Substitutions in a minibinder against a Bacteroidota LytR/AlgR family response regulator

The starting design was a helical minibinder of 63 residues, modelled against a DNA-binding LytR/AlgR family response regulator from Bacteroidota, possibly a single domain of that protein.

Target sequence: MPEQELRQENQTAVTISDSMDLSFLYFRYDRKMVKVMLNDIQYIESLKDYVRINTTKGPVITKYAITSLEAVLPSLSFIRVHRSYLVSLDKIDSYTQDEISIANIIMPIGKMYRMQVLGILTQSNS

Starting binder sequence: PNEEIRKKISKAFEELLQKVKSGKISAEEALEEFRKFLRENGAPEDPFALQLQEVLDFLEEQQ

The predicted pose of the binder on its target:
Amino acid sequence: MPEQELRQENQTAVTISDSMDLSFLYFRYDRKMVKVMLNDIQYIESLKDYVRINTTKGPVITKYAITSLEAVLPSLSFIRVHRSYLVSLDKIDSYTQDEISIANIIMPIGKMYRMQVLGILTQSNS
Amino acid sequence: PNEEIRKKISKAFEELLQKVKSGKISAEEALEEFRKFLRENGAPEDPFALQLQEVLDFLEEQQ
């Protein structure tokens, strides 16, 4: 299955790309290999050479590029909203033109991401 | 839905990992078998195989 980037001429429909993705990912954390279920992920924050994967069961901090993580996560479930943030669509509580709220944490929508992100979020209301 | 296919891939991943941990197959054999499974099920190989490879590399480092 091809991995799809969300590219639309005028911010319309999310590409229908069936996901054959894993239900989980393994990460190196605290000198262990930690299994993280995708359904537990709320959002992911880039911390230079590391990512902080914020889950309902606690954070996982691991050496991983956010762009690499974006490539392995299902694009119908996770969206890059900022150079430093990937979010789970199912976990978004609310949004504005500039911000996304998940579990009482507010994070910015990057200027370069705004059109694509808002296109996806407003289209999901159908 | 795709959730059933994702569970199937995840199950295959776990089974191969356990076979390597128990010594039944090598890491190379597990990766080759996983790539074959992915091809047979119409899945892209690289994103899933890289995840398994990372786990297997970790296990080898603990030796």

The binder's first helix lay along target residues Met20 to Tyr26, while its third helix ran from target Met20 across Tyr26 and Tyr64 to Arg28, Lys32 and Met33. All structures and binding effects here were computed, and none was measured. Each mutant was made from the best design so far and compared with it.

The first mutant, I5F, replaced a first-helix isoleucine that rested against target Met20. In the computational screen, it was predicted to leave binding about unchanged. Phe5 found no steady partner, suggesting that the Met20 contact contributed little. The starting design was retained.

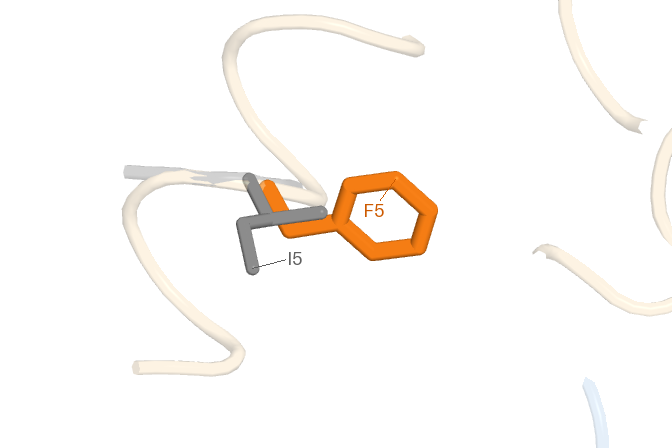
I5F, with the old binder laid onto the new pose and no target residue near enough to draw; close-ups show old side chains in gray, new ones in orange and target residues in blue. Only one of the repeated predictions is pictured each time, with dashes for its possible hydrogen bonds; the discussion ignores those that don't recur across predictions.

I9V and V55L were made together, where Ile9 in the first helix touched target Met20 and Val55 in the third touched target Tyr26. Next to the starting design, this mutant was expected to bind about equally well and was not kept. The binder shifted, Val9 lost contact, and the longer Leu55 reached target Met33 as well as Tyr26. Gains and losses may have cancelled.

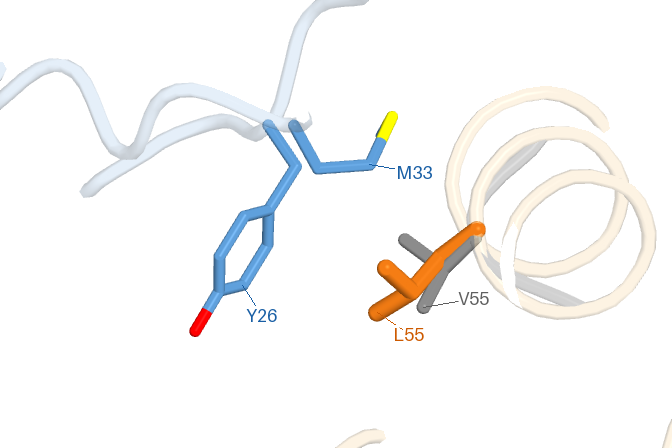
V55L with target Tyr26 and Met33, the old binder laid onto the new pose.

V55K put a charged side chain in place of the valine lying against target Tyr26. The short version was likely no change in binding, so it was set aside. The pose moved, but Lys55 still met Tyr26, perhaps because its hydrocarbon stem could stand in for valine.

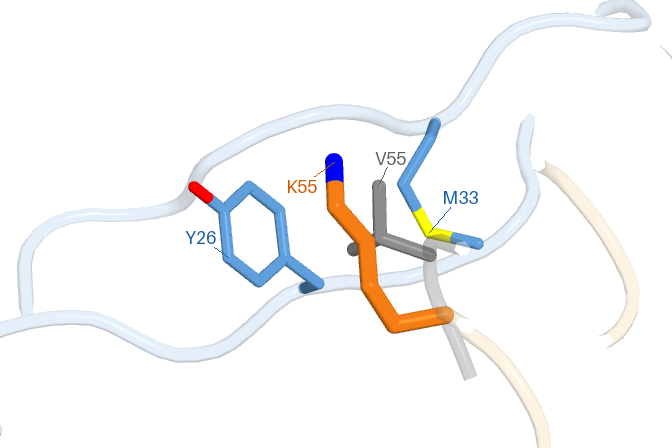
V55K with target Tyr26 and Met33.

P44K altered a proline in the loop before the third helix that only grazed target Met20. As modelled, it appeared to impair binding and was dropped. The mutant could not be placed reliably on the target. So faint a contact did not explain this, though proline's rigidity may have helped shape the loop.

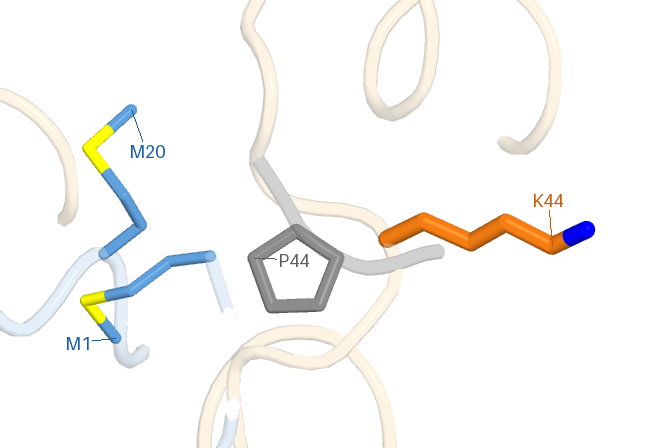
P44K with target Met1 and Met20, the mutant laid onto the earlier design's pose.

F48Y added a hydroxyl to a third-helix ring that sat against target Met20, Asp21 and Leu22. With it in place, the binder was predicted to bind much as before, and Phe48 stayed. Tyr48 still touched Asp21 and Leu22 and hydrogen-bonded to the Met20 backbone, so this pose apparently had room for the hydroxyl.

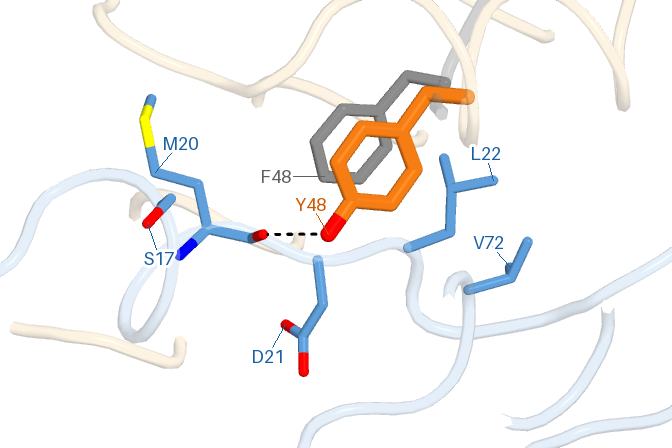
F48Y with target Met20, Asp21, Leu22 and Val72.

F58Y made the same change farther along the third helix, where Phe58 lay against target Arg28, Lys32 and Met33. Predicted affinity was about unchanged, and the substitution was not adopted. Despite a shift in pose, Tyr58 kept these partners, probably because either ring could lie against their long side chains.

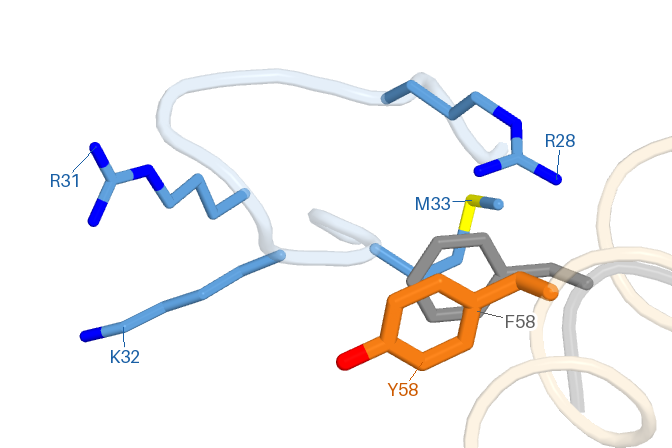
F58Y with target Arg28, Arg31, Lys32 and Met33.

S10P replaced a first-helix serine that touched target Phe24 and hydrogen-bonded to the side chain and backbone of target Ser23. The screen predicted about the same binding, and Ser10 stayed. Pro10 kept only the Phe24 contact, suggesting that the bonds to Ser23 were dispensable.

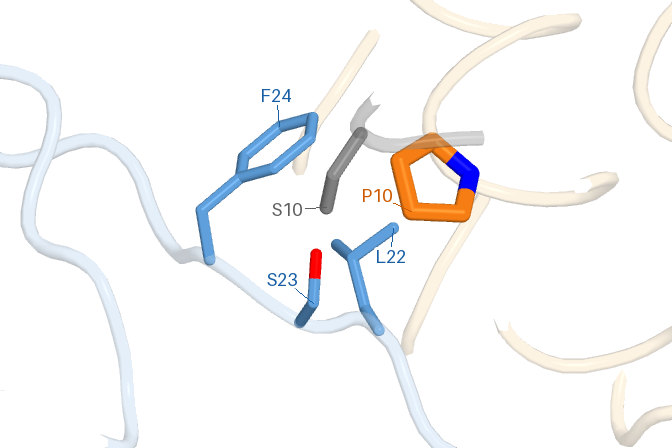
S10P with target Leu22, Ser23 and Phe24.

E3V changed a glutamate early in the first helix that had no steady target contact. Next to the starting design, the mutant was predicted to bind better, and it became the best design so far. Val3 touched target Ser19 and the binder settled differently, with its Arg6 leaving target Asp21 and Leu22 and hydrogen-bonding to the backbone of target Val72. Removing a negative charge near the target's acidic Asp18 and Asp21 may have helped this repositioning.

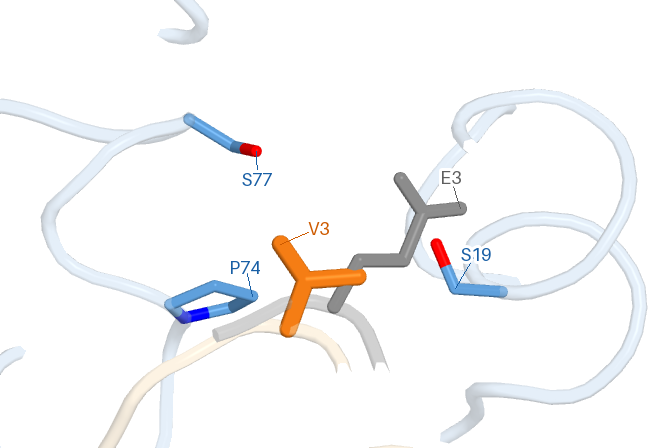
E3V with target Ser19, Pro74 and Ser77, the old binder laid onto the new pose.

F58L exchanged the ring that now contacted target Arg28, Arg31, Lys32 and Met33 for a smaller, branched side chain. The likely result was much worse binding, and it was rejected. No dependable pose emerged. Since tyrosine had been tolerated, this patch probably needed a broad aromatic face, beyond hydrophobicity alone.

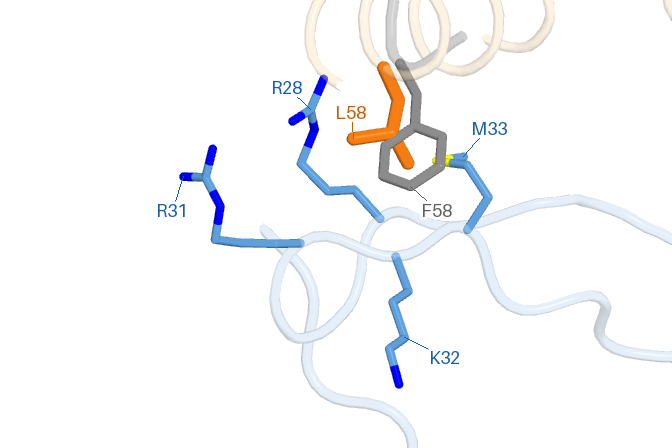
F58L with target Arg28, Arg31, Lys32 and Met33.

P47D replaced a proline near the start of the third helix that touched target Ala71. In the model it appeared to enhance binding greatly, and it was carried forward with E3V. Asp47 kept the Ala71 contact and hydrogen-bonded to target Ser68, while binder Pro44 also came against Ala71. Aspartate suits the first turn of a helix, and it may have seated this end of the binder more closely on the target's helix.

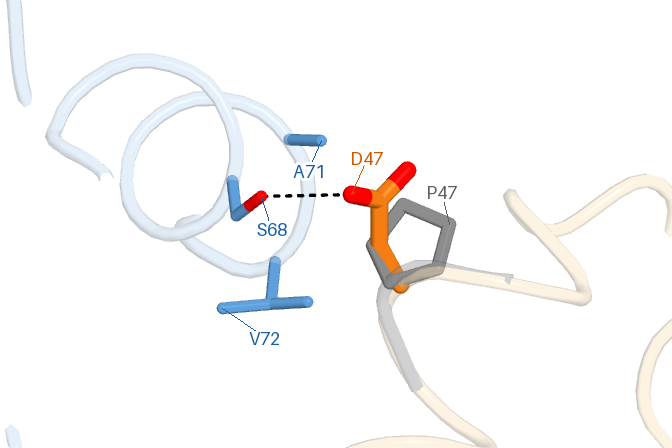
P47D with target Ser68, Ala71 and Val72.

L50R and E54D came together in the third helix, where Leu50 only brushed target Tyr64 and Glu54 formed a salt bridge with target Arg28. With both in place, the binder was predicted to bind better, making this the best design so far. Arg50 lay against Tyr64 and hydrogen-bonded to the backbone of target Lys63. The shorter Asp54 gave up the salt bridge, and binder Asp47 lost its bond to target Ser68. Arginine's reach offered a plausible explanation, but neither substitution was tested alone.

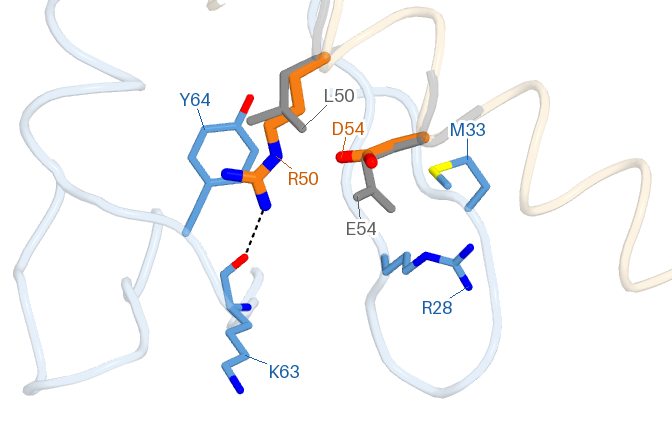
L50R and E54D with target Arg28, Met33, Lys63 and Tyr64.

D54F and F58M were paired next. Asp54 was only just in contact with target Arg28, Met33 and Tyr64, while Phe58 lay against target Arg28, Lys32 and Met33. Predicted affinity fell sharply, and the pair was discarded. Phe54 touched Met33, Met58 kept Lys32 and Met33 but lost Arg28, and binder Arg50 came away from target Lys63 and Tyr64. Losing the ring at 58 would fit the F58L result, though the bulk at 54 could also have been responsible.

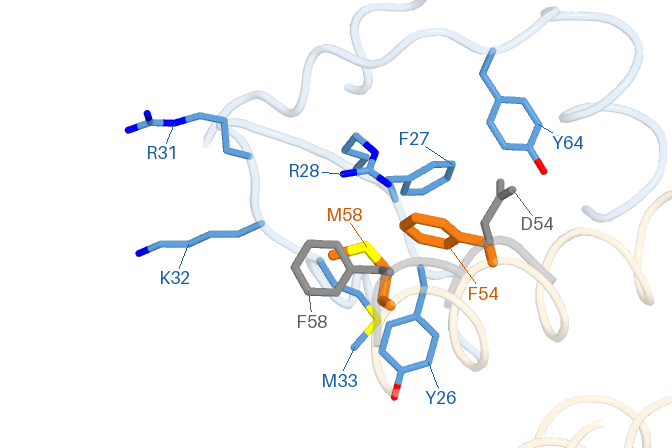
D54F and F58M with target Tyr26, Arg28, Lys32, Met33 and Tyr64.

F13H and D47P changed a first-helix ring lying on target Phe24 and Tyr26 and restored the proline beside target Ala71. The screen predicted roughly unchanged binding, and neither was kept. His13 and Pro47 held the same partners as their predecessors. Asp47 may have mattered less once its bond to target Ser68 was gone, or His13 may have offset its removal.

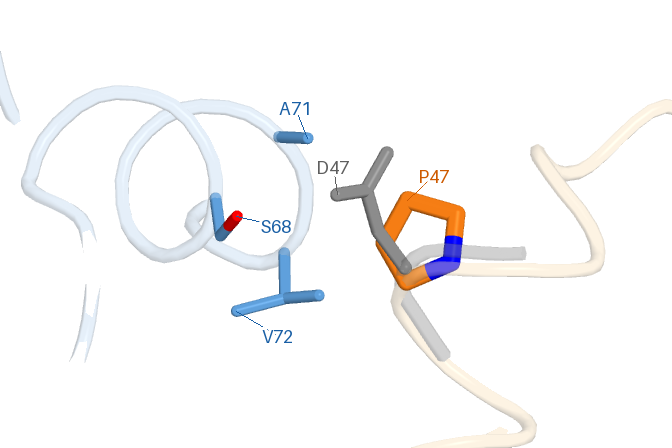
D47P with target Ser68, Ala71 and Val72.

F48I replaced the ring that by this stage rested on target Val72. Next to the best design so far, the mutant was expected to bind far worse and was dropped. Ile48 touched target Leu22 instead, and the pose shifted. Binder Pro1 lost its backbone hydrogen bond with target Ser75, and binder Arg6 lost target Leu38 and the Phe24 backbone. The fit at 48 thus seemed to influence how the first helix sat.

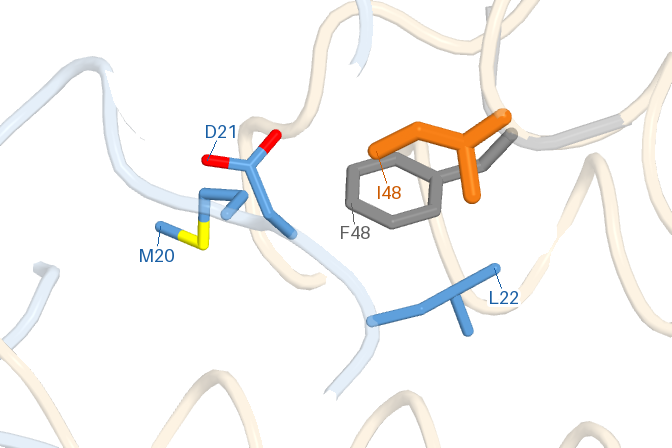
F48I with target Met20, Asp21 and Leu22, the old binder laid onto the new pose.

P1L changed the binder's N-terminal residue, whose backbone was hydrogen-bonded to that of target Ser75. In short, binding was likely unchanged, and Pro1 stayed. Leu1 preserved that bond, which needed no particular side chain, and added contacts with target Val72 and Leu73 to no evident benefit.

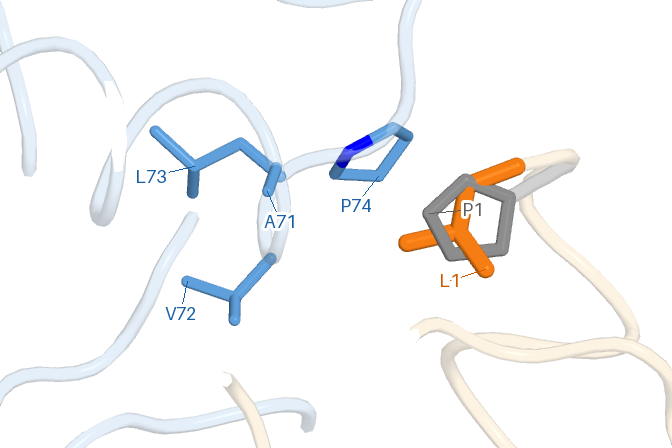
P1L with target Ala71, Val72, Leu73 and Pro74.

F48Y was then tried in the current background, with Phe48 against target Val72. As modelled, it appeared to impair binding severely and was rejected. Tyr48 stayed on Val72 and hydrogen-bonded to its backbone, but binder Pro1 and Arg6 lost the same contacts as with F48I. The hydroxyl tolerated in the starting pose apparently did not fit this arrangement.

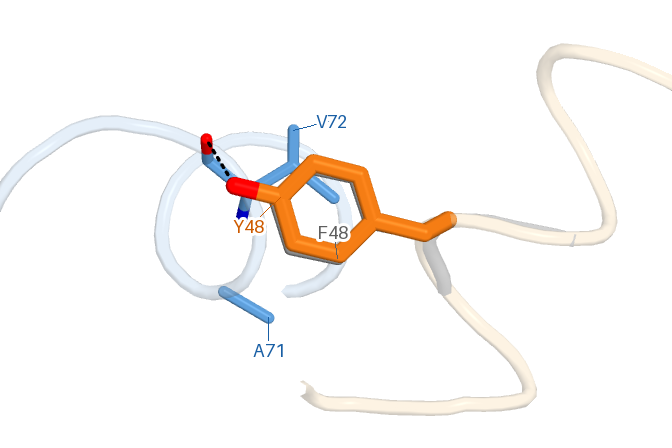
F48Y with target Ala71 and Val72.

F48S swapped the ring on target Val72 for a small polar side chain. With it in place, predicted binding was far weaker, so it was not kept. The binder moved, Ser48 touched target Leu22, and those Pro1 and Arg6 contacts again disappeared. Serine was probably too small to fill the ring's space.

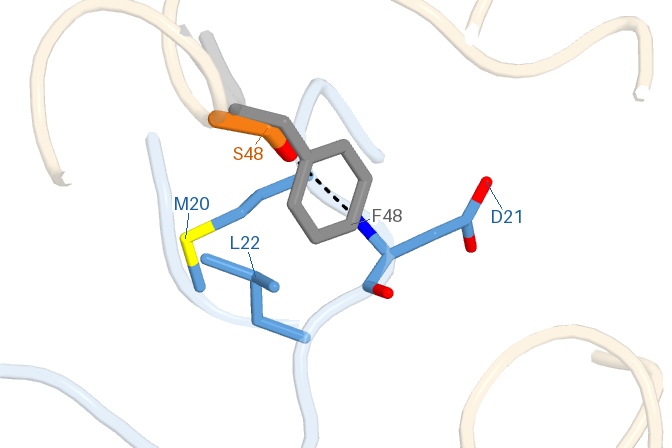
F48S with target Met20, Asp21 and Leu22, the old binder laid onto the new pose.

F48K put a flexible, charged side chain where the ring met target Val72. Predicted affinity was greatly reduced, and Phe48 was retained. Lys48 scarcely reached Val72, the pose shifted, and the same Pro1 and Arg6 contacts were lost. Taken together, the substitutions at 48 suggested that this pose required both phenylalanine's shape and its nonpolar character.

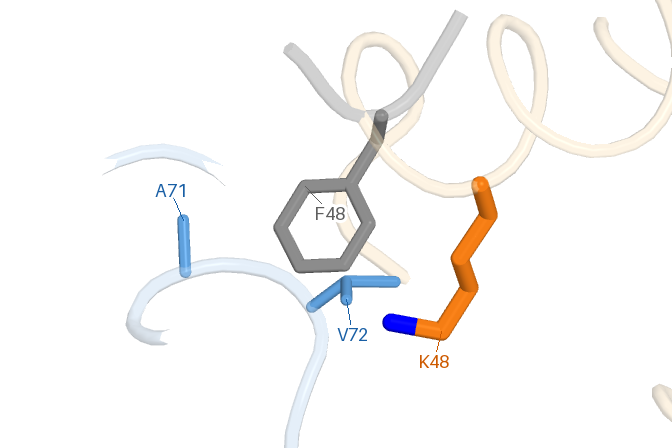
F48K with target Ala71 and Val72.

P1Y and S10N were combined, where Pro1 bonded to the backbone of target Ser75, and Ser10 now touched target Phe24 and hydrogen-bonded to its backbone. The screen predicted much weaker binding, and the pair was dropped. Tyr1 traded the Ser75 bond for hydrogen bonds to the backbones of target Val72 and Leu73, while Asn10 kept the Phe24 interactions and also touched target Ser23. The contacts did not clearly explain the decline, and neither substitution could be singled out.

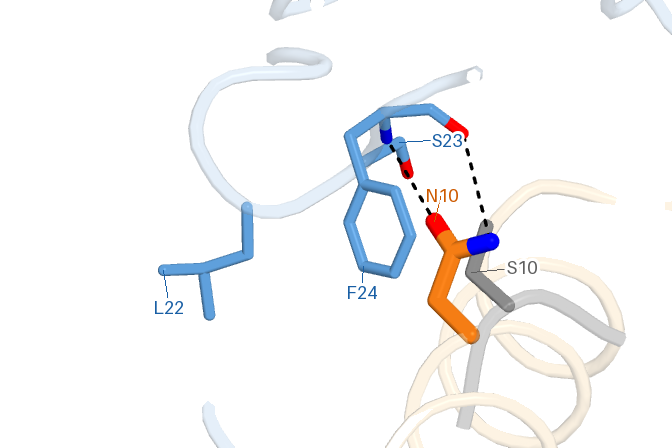
S10N with target Leu22, Ser23 and Phe24.

The best design overall carried E3V, P47D, L50R and E54D. It was predicted to bind far better than the starting design, with a confidently modelled interface.

Final binder sequence: PNVEIRKKISKAFEELLQKVKSGKISAEEALEEFRKFLRENGAPEDDFARQLQDVLDFLEEQQ

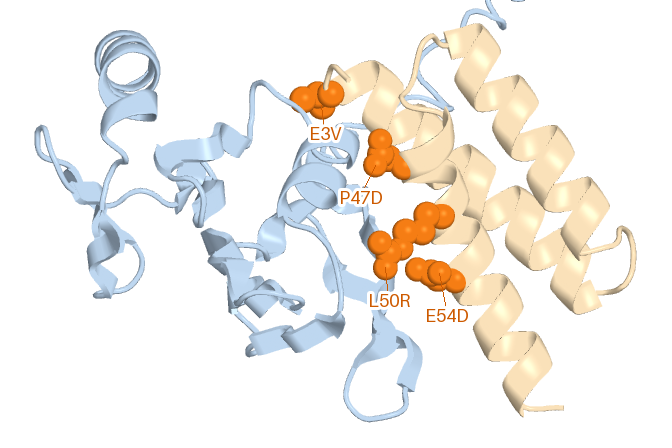
The whole final complex, with the target in pale blue, the binder in pale orange and side chains that differ from the start as orange spheres.

For this target, the predictions favored two aromatic anchors on the binder's third helix: phenylalanine at 48 against target Val72, and phenylalanine at 58 against target Arg28, Lys32 and Met33, where tyrosine was tolerated in the starting design. They also favored Arg50, reaching target Lys63 and Tyr64, together with Asp54. Valine at 3 and aspartate at 47 each helped when introduced, although Val3 ended without a steady contact and Asp47 later seemed replaceable alongside His13.

The modelled interface also relied on positions never varied, with binder Arg6 bonding to the backbones of target Phe24 and Val72, Gln51 to target Tyr64 and the Tyr26 backbone, and Glu61 pairing with target Arg28. Positions 5, 9, 13 and 55 looked more forgiving. The predictions argued against replacing Phe48 in the final pose, removing the ring at 58, putting lysine in place of Pro44, and combining Tyr1 with Asn10.